# Side-chain swaps in a nanobody against an AbiEii/AbiGii family protein

The target is a nucleotidyl transferase AbiEii/AbiGii toxin family protein from Sphingomonadales.

Target sequence: MTEVPTLAVARTFWEKVTILHALHHNGKLREGMSRHYYDVLMLDQAGITNEAMGRIDLLEQVVHNKSLMFADRSASYDTAVVGTLRLSPDGATWEKLERDYGAMSEMFMAAPPKFEALMKGLAAIEGTINGR

Starting nanobody binder, numbered sequentially along the chain: QVQLQESGGGLVQPGGSLRLSCAASGLTFSVALMSWYRQAPGKERELVATTLTGFPFPQYADSVKGRFTISRDNAKNTVSLQMNSLKPEDTAVYYCNLYSLGSENGENYWGQGTQVTVSS

Computed backbone of the complex, before any changes:
Amino acid sequence: MTEVPTLAVARTFWEKVTILHALHHNGKLREGMSRHYYDVLMLDQAGITNEAMGRIDLLEQVVHNKSLMFADRSASYDTAVVGTLRLSPDGATWEKLERDYGAMSEMFMAAPPKFEALMKGLAAIEGTINGR
Amino acid sequence: QVQLQESGGGLVQPGGSLRLSCAASGLTFSVALMSWYRQAPGKERELVATTLTGFPFPQYADSVKGRFTISRDNAKNTVSLQMNSLKPEDTAVYYCNLYSLGSENGENYWGQGTQVTVSS
């Protein structure tokens, strides 16, 4: 295990988290995007949240790059900072996400978490990231 | 294109050991879950062990904890499964799996499988 793989994993974590944040604010869910919610949970279970919190500069770089490339004000990139990150979908998107996850989950693992467990895990990660 | 090649399967007596190896080629990502799954005849494919790039705490199915050990050589993109204290119920085709976390497409790759038979 090297420093380079750890850095890449922490950056990947923040890239995924900012996707979840954007989806919370704009609800622009496309088919298959539920995998990003699963990926964040898997990274957290692997212990990556703590590593990523040691590299908030990577979050800032990810947000900066996405703000320049995508110009999507509905994604609320100005609030994609520690303290105000959102990892759970808003209520209007919840059912769409659940259906997408149901369609995707059989591809991931033999026994993927149920949607409710996934959402509970993401709420806990959000609390950790935001200092709650 | 990512390709996975398993090796190391075979016939072994109960209580014996085998070491499976999975070599990955064509990788363009640095962040991936690499896993071993198995499928016995007439049963669904089940997760045996999984590891993440750069993280030292692998996950195991309860049925193999303490007997199987997954290890990874990131420089060679190889994952191995050391299987000790083998039981007849471990008989299955064992598959290597790679799930990319660094790809927007969420790419999921499977090897061809290697047969493990535990029989007296």

All structures and binding changes here are computed predictions, and none has been checked by measurement.

## Candidate 1

If the binder takes Leu33 to Phe and Glu104 to Asp, would you predict stronger or weaker binding?

Prediction: Much stronger, making this the current lead.

In CDR1, Leu33 has no stable contact, whereas Phe33 rests against target Met42, Leu43, Ala46 and Met109. In CDR3, Glu104 and Asp104 both only graze the target. The larger ring reaching a hydrophobic patch is the likelier cause, though the swaps are not tested separately.

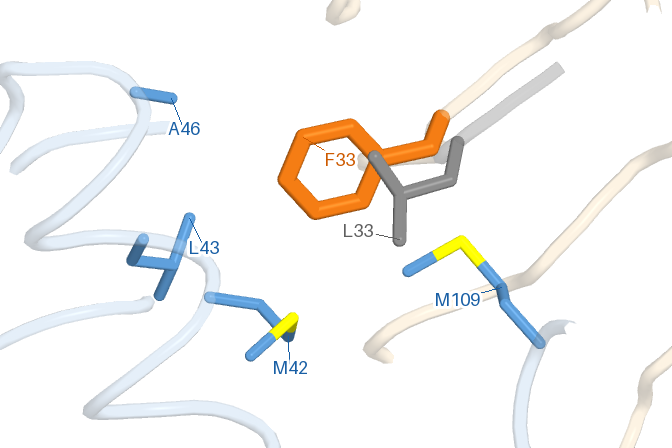
Leu33 to Phe beside target Met42, Leu43, Ala46 and Met109, with the old side chain gray, the new one orange and target residues blue. Each close-up shows one of several predicted models, with close polar atoms joined by dashes; only those that persist from model to model count as bonds in the text.

## Candidate 2

With Val31 to Ala, Tyr99 to Arg, Asp104 to Lys and Glu107 to Ser, would predicted binding suffer?

Prediction: Yes, badly. The current lead stays.

Tyr99 in CDR3 lies against target Tyr38, Asp39 and Met109 and hydrogen-bonds to Arg35 and Asp39. Arg99 keeps Tyr38 and forms a salt bridge with Asp39, but both it and binder Phe33 lose Met109. Charge pairing may be a poor substitute for the ring's fit. Ala31 trades target Ala8 for Thr12, while Lys104 and Ser107 make no lasting contact.

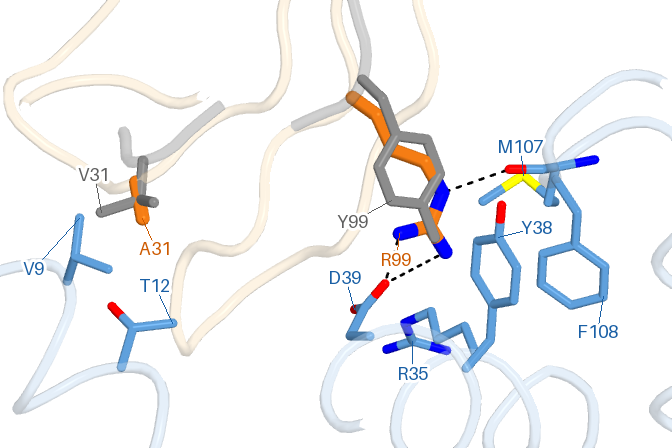
Tyr99 to Arg and Val31 to Ala, with target Val9, Thr12, Tyr38 and Asp39.

## Candidate 3

What do Phe33 to Trp, Thr53 to Val, Phe55 to Tyr and Tyr99 to Leu do to modelled affinity?

Prediction: They lower it sharply and are dropped.

The binder docks differently. Trp33 meets target Asp39 instead of the hydrophobic patch, and Leu99 contacts only Arg35. In CDR2, Phe55 covers target Ala46, Gly47, Ile48 and Glu51, but Tyr55 sits at Val9, and Val53 loses threonine's faint contacts. So broad a rearrangement cannot be traced to one swap.

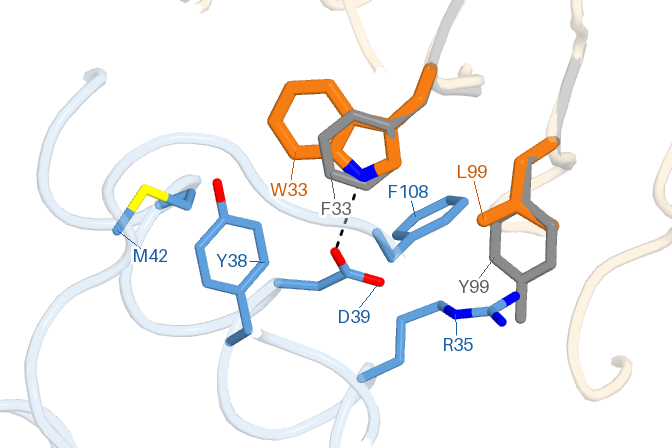
Tyr99 to Leu and Phe33 to Trp near target Arg35, Asp39 and Met42, with the old binder overlaid on the new pose.

## Candidate 4

Would you expect Tyr99 to Pro and Gly106 to Asp to give a stronger or weaker binder?

Prediction: Much weaker. Neither swap is kept.

No reliable docking emerges, so the explanation rests on chemistry. Proline lacks the ring and hydroxyl that Tyr99 offers target Tyr38 and Asp39. Both swaps could also restrict the CDR3 backbone, since proline is rigid and glycine unusually flexible.

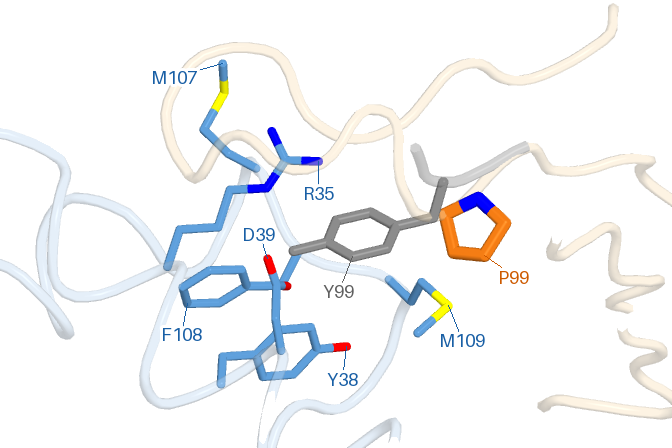
Tyr99 to Pro, placed on the earlier pose beside target Arg35, Tyr38 and Asp39.

## Candidate 5

If Pro58 to Thr, Gly102 to Asp and Gly106 to Ser are made, would modelled binding suffer?

Prediction: No, it improves. This becomes the current lead.

Gly106 in CDR3 only brushes target Arg35 and Met107, whereas Ser106 hydrogen-bonds to Asp39. Positions 58 and 102 have no steady contact before or after. Binder Phe57 gains target Ala46, while Leu52 loses Leu43 and Gln59 loses its bond to the target's Gln45 backbone. The new hydrogen bond may help, but so may altered loop shapes.

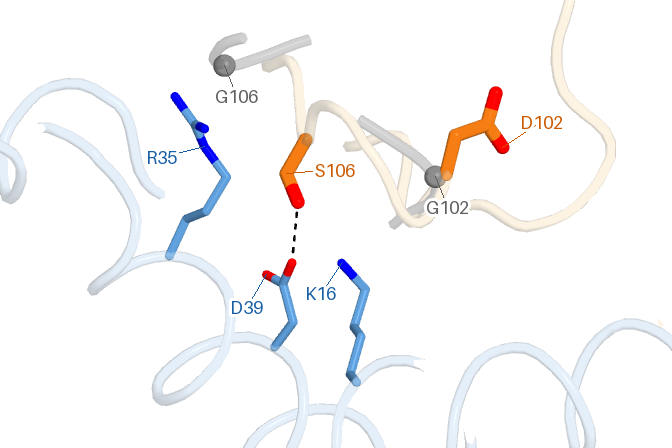
Gly106 to Ser and Gly102 to Asp near target Lys16, Arg35 and Asp39, with the old binder overlaid on the new pose.

## Candidate 6

What happens to predicted affinity with Leu52 to Val, Phe55 to Gly, Tyr99 to Asn and Asp102 to Glu?

Prediction: It falls steeply. The current lead stands.

The binder shifts, and position 52 moves from target Ile48 to Val9. Gly55 gives up the ring's contacts with target Gly47, Ile48 and Glu51, Asn99 loses the Asp39 bond, and Glu102 merely skims Lys16. Binder Phe57 takes over Ile48 and Glu51, apparently too little compensation for shrinking three interface side chains.

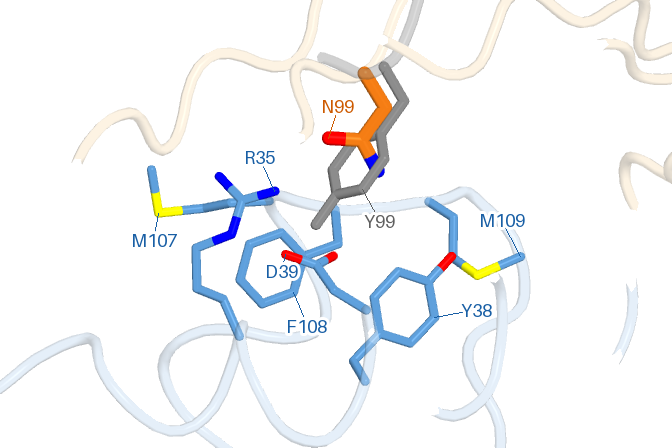
Tyr99 to Asn, with target Arg35, Tyr38, Asp39 and Phe108.

## Candidate 7

Is the modelled binder stronger or weaker after Leu52 to Val, Phe57 to Val, Leu101 to Asp and Asp104 to Arg?

Prediction: Far weaker, so the swaps are discarded.

In the current lead, Leu101 of CDR3 nestles against target Lys16, Asp39 and Leu43, while Leu52 touches Ile48 and Phe57 touches Ala46. The candidate has no dependable pose. Plausibly, Asp101 brings a negative charge too near Asp39, and the smaller valines reduce CDR2 packing.

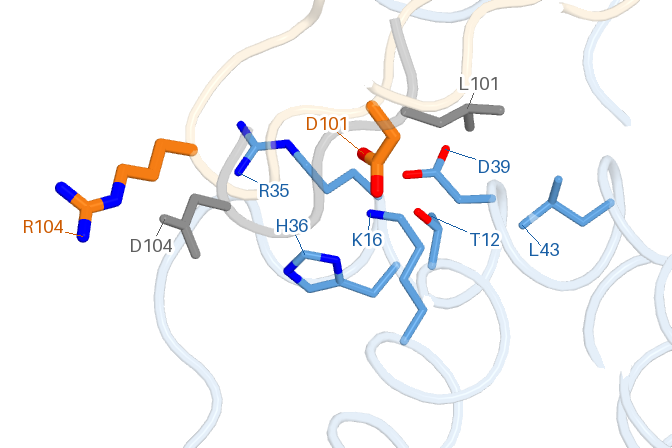
Leu101 to Asp and Asp104 to Arg, placed on the earlier pose near target Lys16, Arg35, Asp39 and Leu43.

## Candidate 8

Would predicted binding suffer from Val31 to Gln, Phe33 to Lys, Phe55 to His and Tyr99 to Leu?

Prediction: Yes, severely. The current lead is unchanged.

Gln31 adds hydrogen bonds to target Thr12 and the backbone of Ala8 and Val9, and His55 adds one to Glu51. However, Lys33 retains only Met42 of the hydrophobic patch, and Leu99 exchanges tyrosine's partners for target Arg35. The extra polar bonds seem unable to repay the lost aromatic packing.

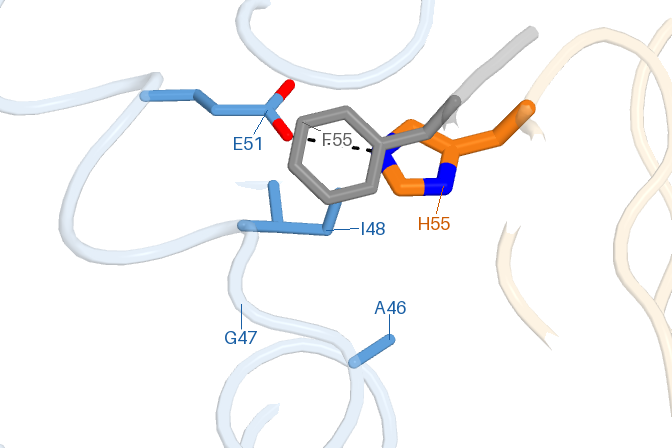
Phe55 to His, with target Ala46, Gly47, Ile48 and Glu51.

## Candidate 9

What do Val31 to Tyr and Tyr99 to Ser do to computed affinity?

Prediction: They lower it greatly and are not retained.

Tyr31 touches target Ala8 and Val9, just as valine does. Ser99 bonds to target Arg35 instead of Asp39 and loses the ring's packing. The pose slides, separating binder Phe33 from target Met109. Serine keeps a hydroxyl but is probably too short to place it where tyrosine does.

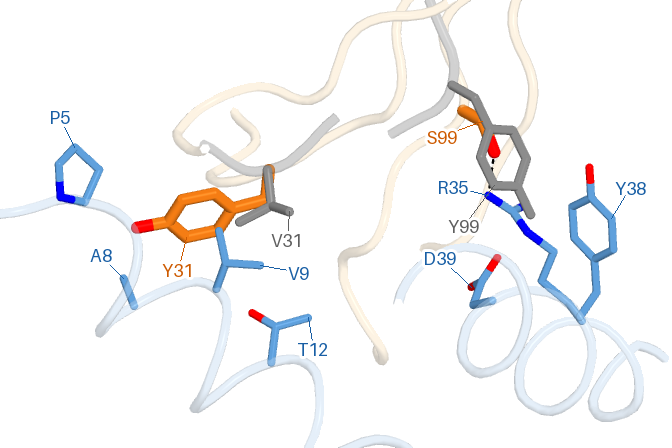
Val31 to Tyr and Tyr99 to Ser, with target Ala8, Val9, Arg35 and Asp39.

## Candidate 10

With Phe57 to Met, Tyr99 to Trp and Leu101 to Lys, would you predict a stronger or weaker binder?

Prediction: Much weaker. The current lead remains.

The complex is too uncertain to read new contacts from. Tryptophan is aromatic but bulkier, and lacks Tyr99's hydroxyl for target Asp39. Lys101 would put a positive charge where leucine meets target Lys16. Either could disrupt the fit, as could removing Phe57's ring from target Ala46.

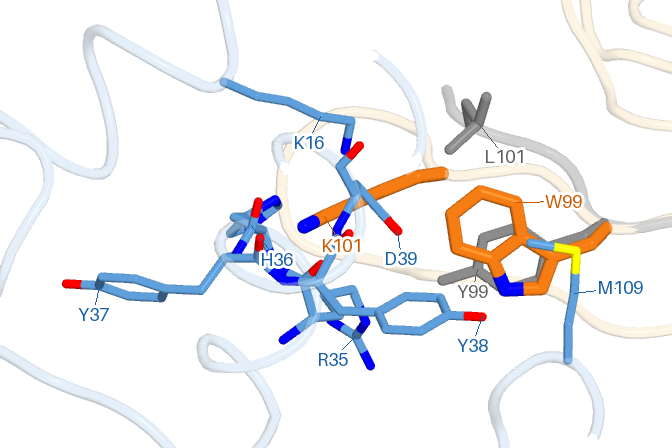
Tyr99 to Trp and Leu101 to Lys, placed on the earlier pose near target Lys16, Tyr38 and Asp39.

## Candidate 11

Does modelled binding suffer with Leu101 to Lys, Ser103 to Asp and Ser106 to Pro?

Prediction: Yes, heavily. None of these is carried forward.

No trustworthy pose is found for these CDR3 swaps. Lysine again charges a position beside target Lys16 and Leu43, and proline cannot reproduce Ser106's hydrogen bond to target Asp39. Ser103 has only glancing contacts to lose. Keeping Tyr99 is evidently not enough by itself.

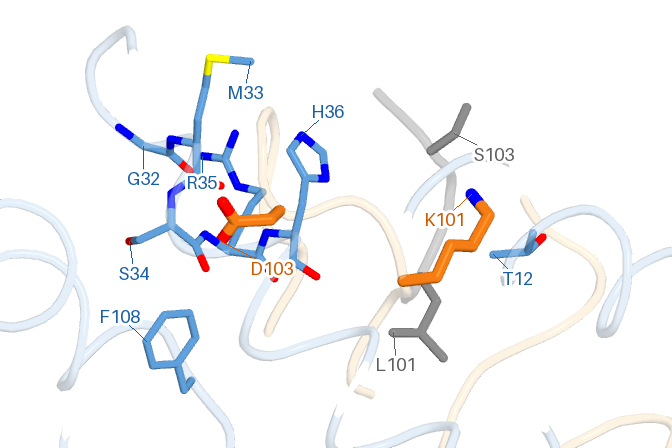
Leu101 to Lys and Ser103 to Asp, placed on the earlier pose near target Thr12, Arg35 and His36.

## Candidate 12

How do Phe33 to Leu, Phe57 to Tyr and Leu101 to Asp change expected affinity?

Prediction: They reduce it greatly. The current lead holds.

Here too the docking is unresolved. Leu33 restores the residue that misses the hydrophobic patch in the starting design, and Asp101 may be repelled by target Asp39. Tyr57 adds a hydroxyl to the ring touching target Ala46, with unknown effect.

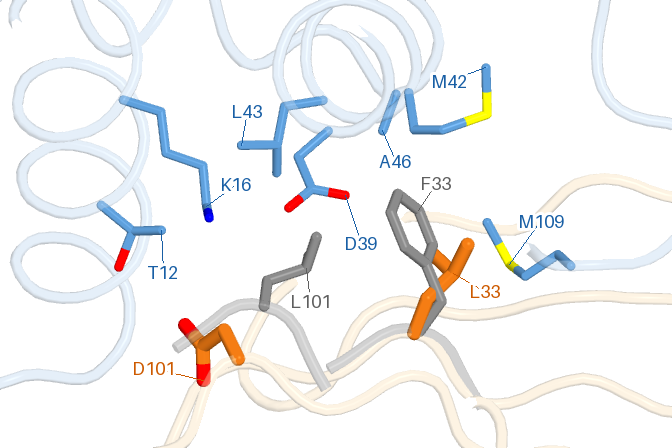
Leu101 to Asp and Phe33 to Leu, placed on the earlier pose near target Asp39, Met42 and Leu43.

## Candidate 13

Would Phe33 to Val and Leu101 to Phe make predicted binding stronger or weaker?

Prediction: Far weaker. Both are set aside.

Val33 keeps target Met109 but no longer reaches Met42, Leu43 or Ala46. Phe101 keeps target Asp39 and Leu43 and trades Lys16 for Met42. Both positions remain hydrophobic, which suggests that size and shape matter too.

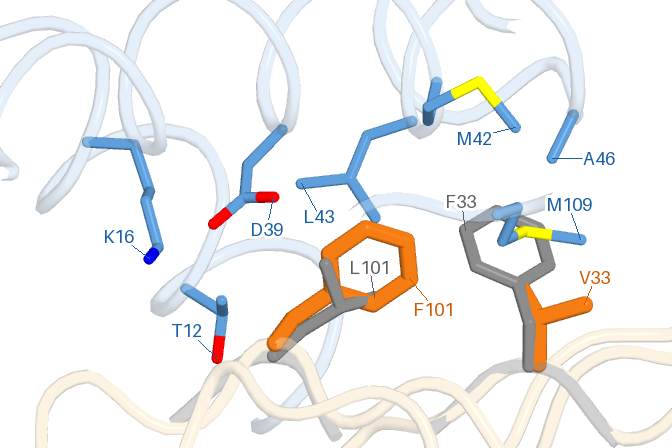
Leu101 to Phe and Phe33 to Val, with target Lys16, Met42, Leu43 and Met109.

## Candidate 14

With Ala32 to Tyr, Thr53 to Ser, Asp104 to Glu and Asn105 to Thr, would computed binding suffer?

Prediction: No, it improves, and this becomes the current lead.

Asn105 only grazes target Arg35, whereas the backbones of Thr105 and binder Ser100 now hydrogen-bond to it. Tyr32 and Glu104 have no stable contact, and position 53 still skims target Val9. Binder Val31 gains target Thr12, and framework Tyr37 bonds to the target's Ala110 backbone, while binder Ser106 and Asn108 lose bonds to Asp39 and Phe108. The benefit may come from how the loops settle, with no single swap isolated.

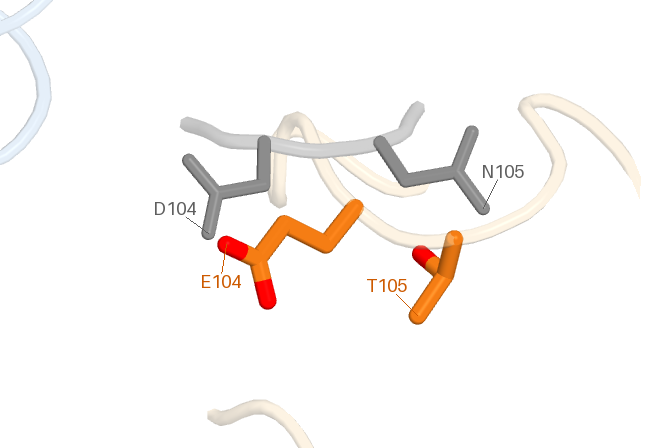
Asn105 to Thr and Asp104 to Glu, with the old binder overlaid on the new pose and no target residue near enough to draw.

## Candidate 15

What do Phe57 to Val, Tyr99 to Phe and Leu101 to Phe do to predicted affinity?

Prediction: They lower it sharply. The current lead is kept.

Val57 still touches target Ala46, and Phe101 preserves most of leucine's contacts, apart from packing against Lys16. Phe99 loses the Asp39 bond and leaves target Tyr38 and Met109 for Phe108. The backbones of binder Asp102 and Thr105 also release Arg35. Tyrosine's hydroxyl may position the loop, although Phe101's bulk could contribute to the loss.

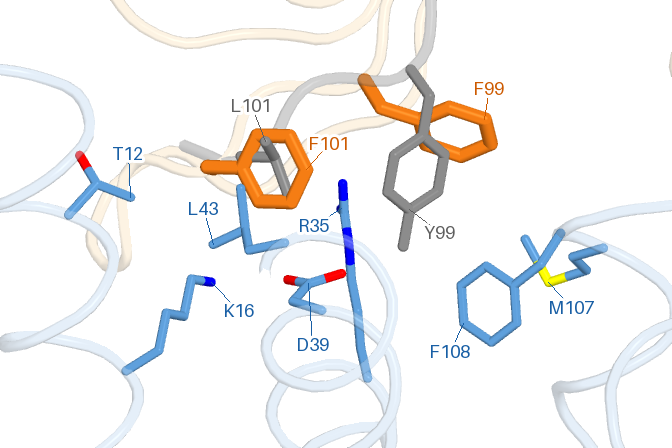
Leu101 to Phe and Tyr99 to Phe, with target Lys16, Arg35, Asp39 and Phe108.

## Candidate 16

After Phe33 to Leu and Tyr99 to Arg, would you expect stronger or weaker binding?

Prediction: Much weaker. Neither swap is adopted.

Leu33 holds target Met42 but loses Ala46 and Met109. Arg99 forms a salt bridge with target Asp39 without tyrosine's packing. The binder shifts, breaking the bonds from its Tyr37 to Ala110 and from its Ser100 and Asp102 to Arg35. A charge pair apparently cannot make up for the two rings.

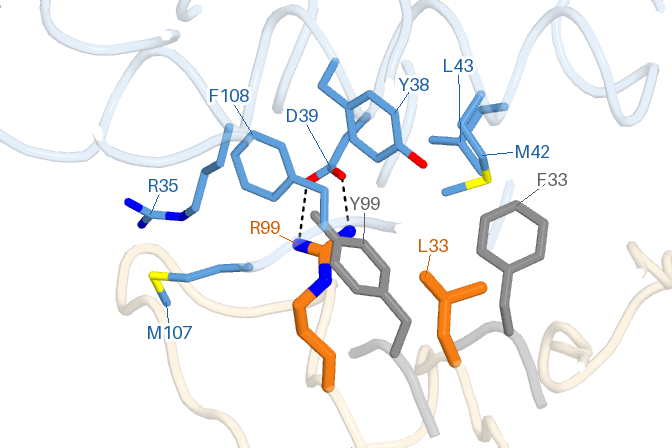
Tyr99 to Arg and Phe33 to Leu, with target Arg35, Tyr38, Asp39 and Met42.

## What this target wants from a binder

Candidate 14 is the best overall, with a confidently modelled interface and far better predicted binding than the start. It carries Ala32 to Tyr, Leu33 to Phe, Thr53 to Ser, Pro58 to Thr, Gly102 to Asp, Asn105 to Thr and Gly106 to Ser, with position 104 back at Glu.

Final sequence: QVQLQESGGGLVQPGGSLRLSCAASGLTFSVYFMSWYRQAPGKERELVATTLSGFPFTQYADSVKGRFTISRDNAKNTVSLQMNSLKPEDTAVYYCNLYSLDSETSENYWGQGTQVTVSS

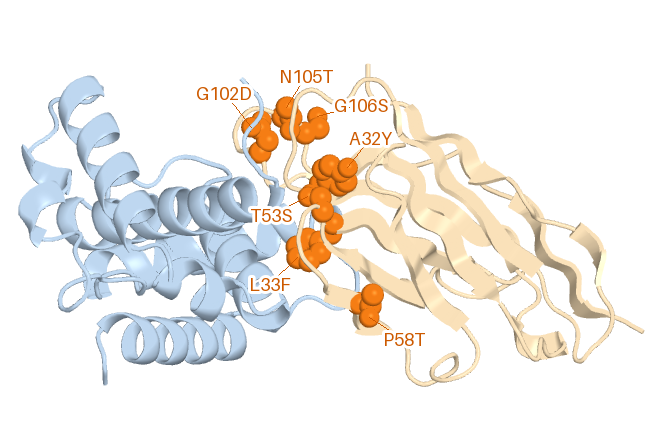
The final complex, with the target pale blue, the binder pale orange and side chains that differ from the start as orange spheres.

The predictions favor three central binder residues: Phe33 for the hydrophobic patch at target Met42, Ala46 and Met109; Tyr99, with a ring for target Tyr38 and a hydroxyl for Asp39; and uncharged, aliphatic Leu101 against target Lys16, Asp39 and Leu43. Around them, they favor nonpolar Val31 near target Ala8 and Val9, hydrophobic Leu52, Phe55 and Phe57 along target Ala46 to Glu51, and a CDR3 that offers target Arg35 backbone hydrogen bonds and a salt bridge from Glu107.

They disfavor replacing Tyr99, charging or enlarging Leu101, and making Phe33 smaller, larger or charged. Because swaps always come in groups, these preferences are inferences. Every predicted gain comes from changing positions with little or no contact while leaving the established interface residues in place.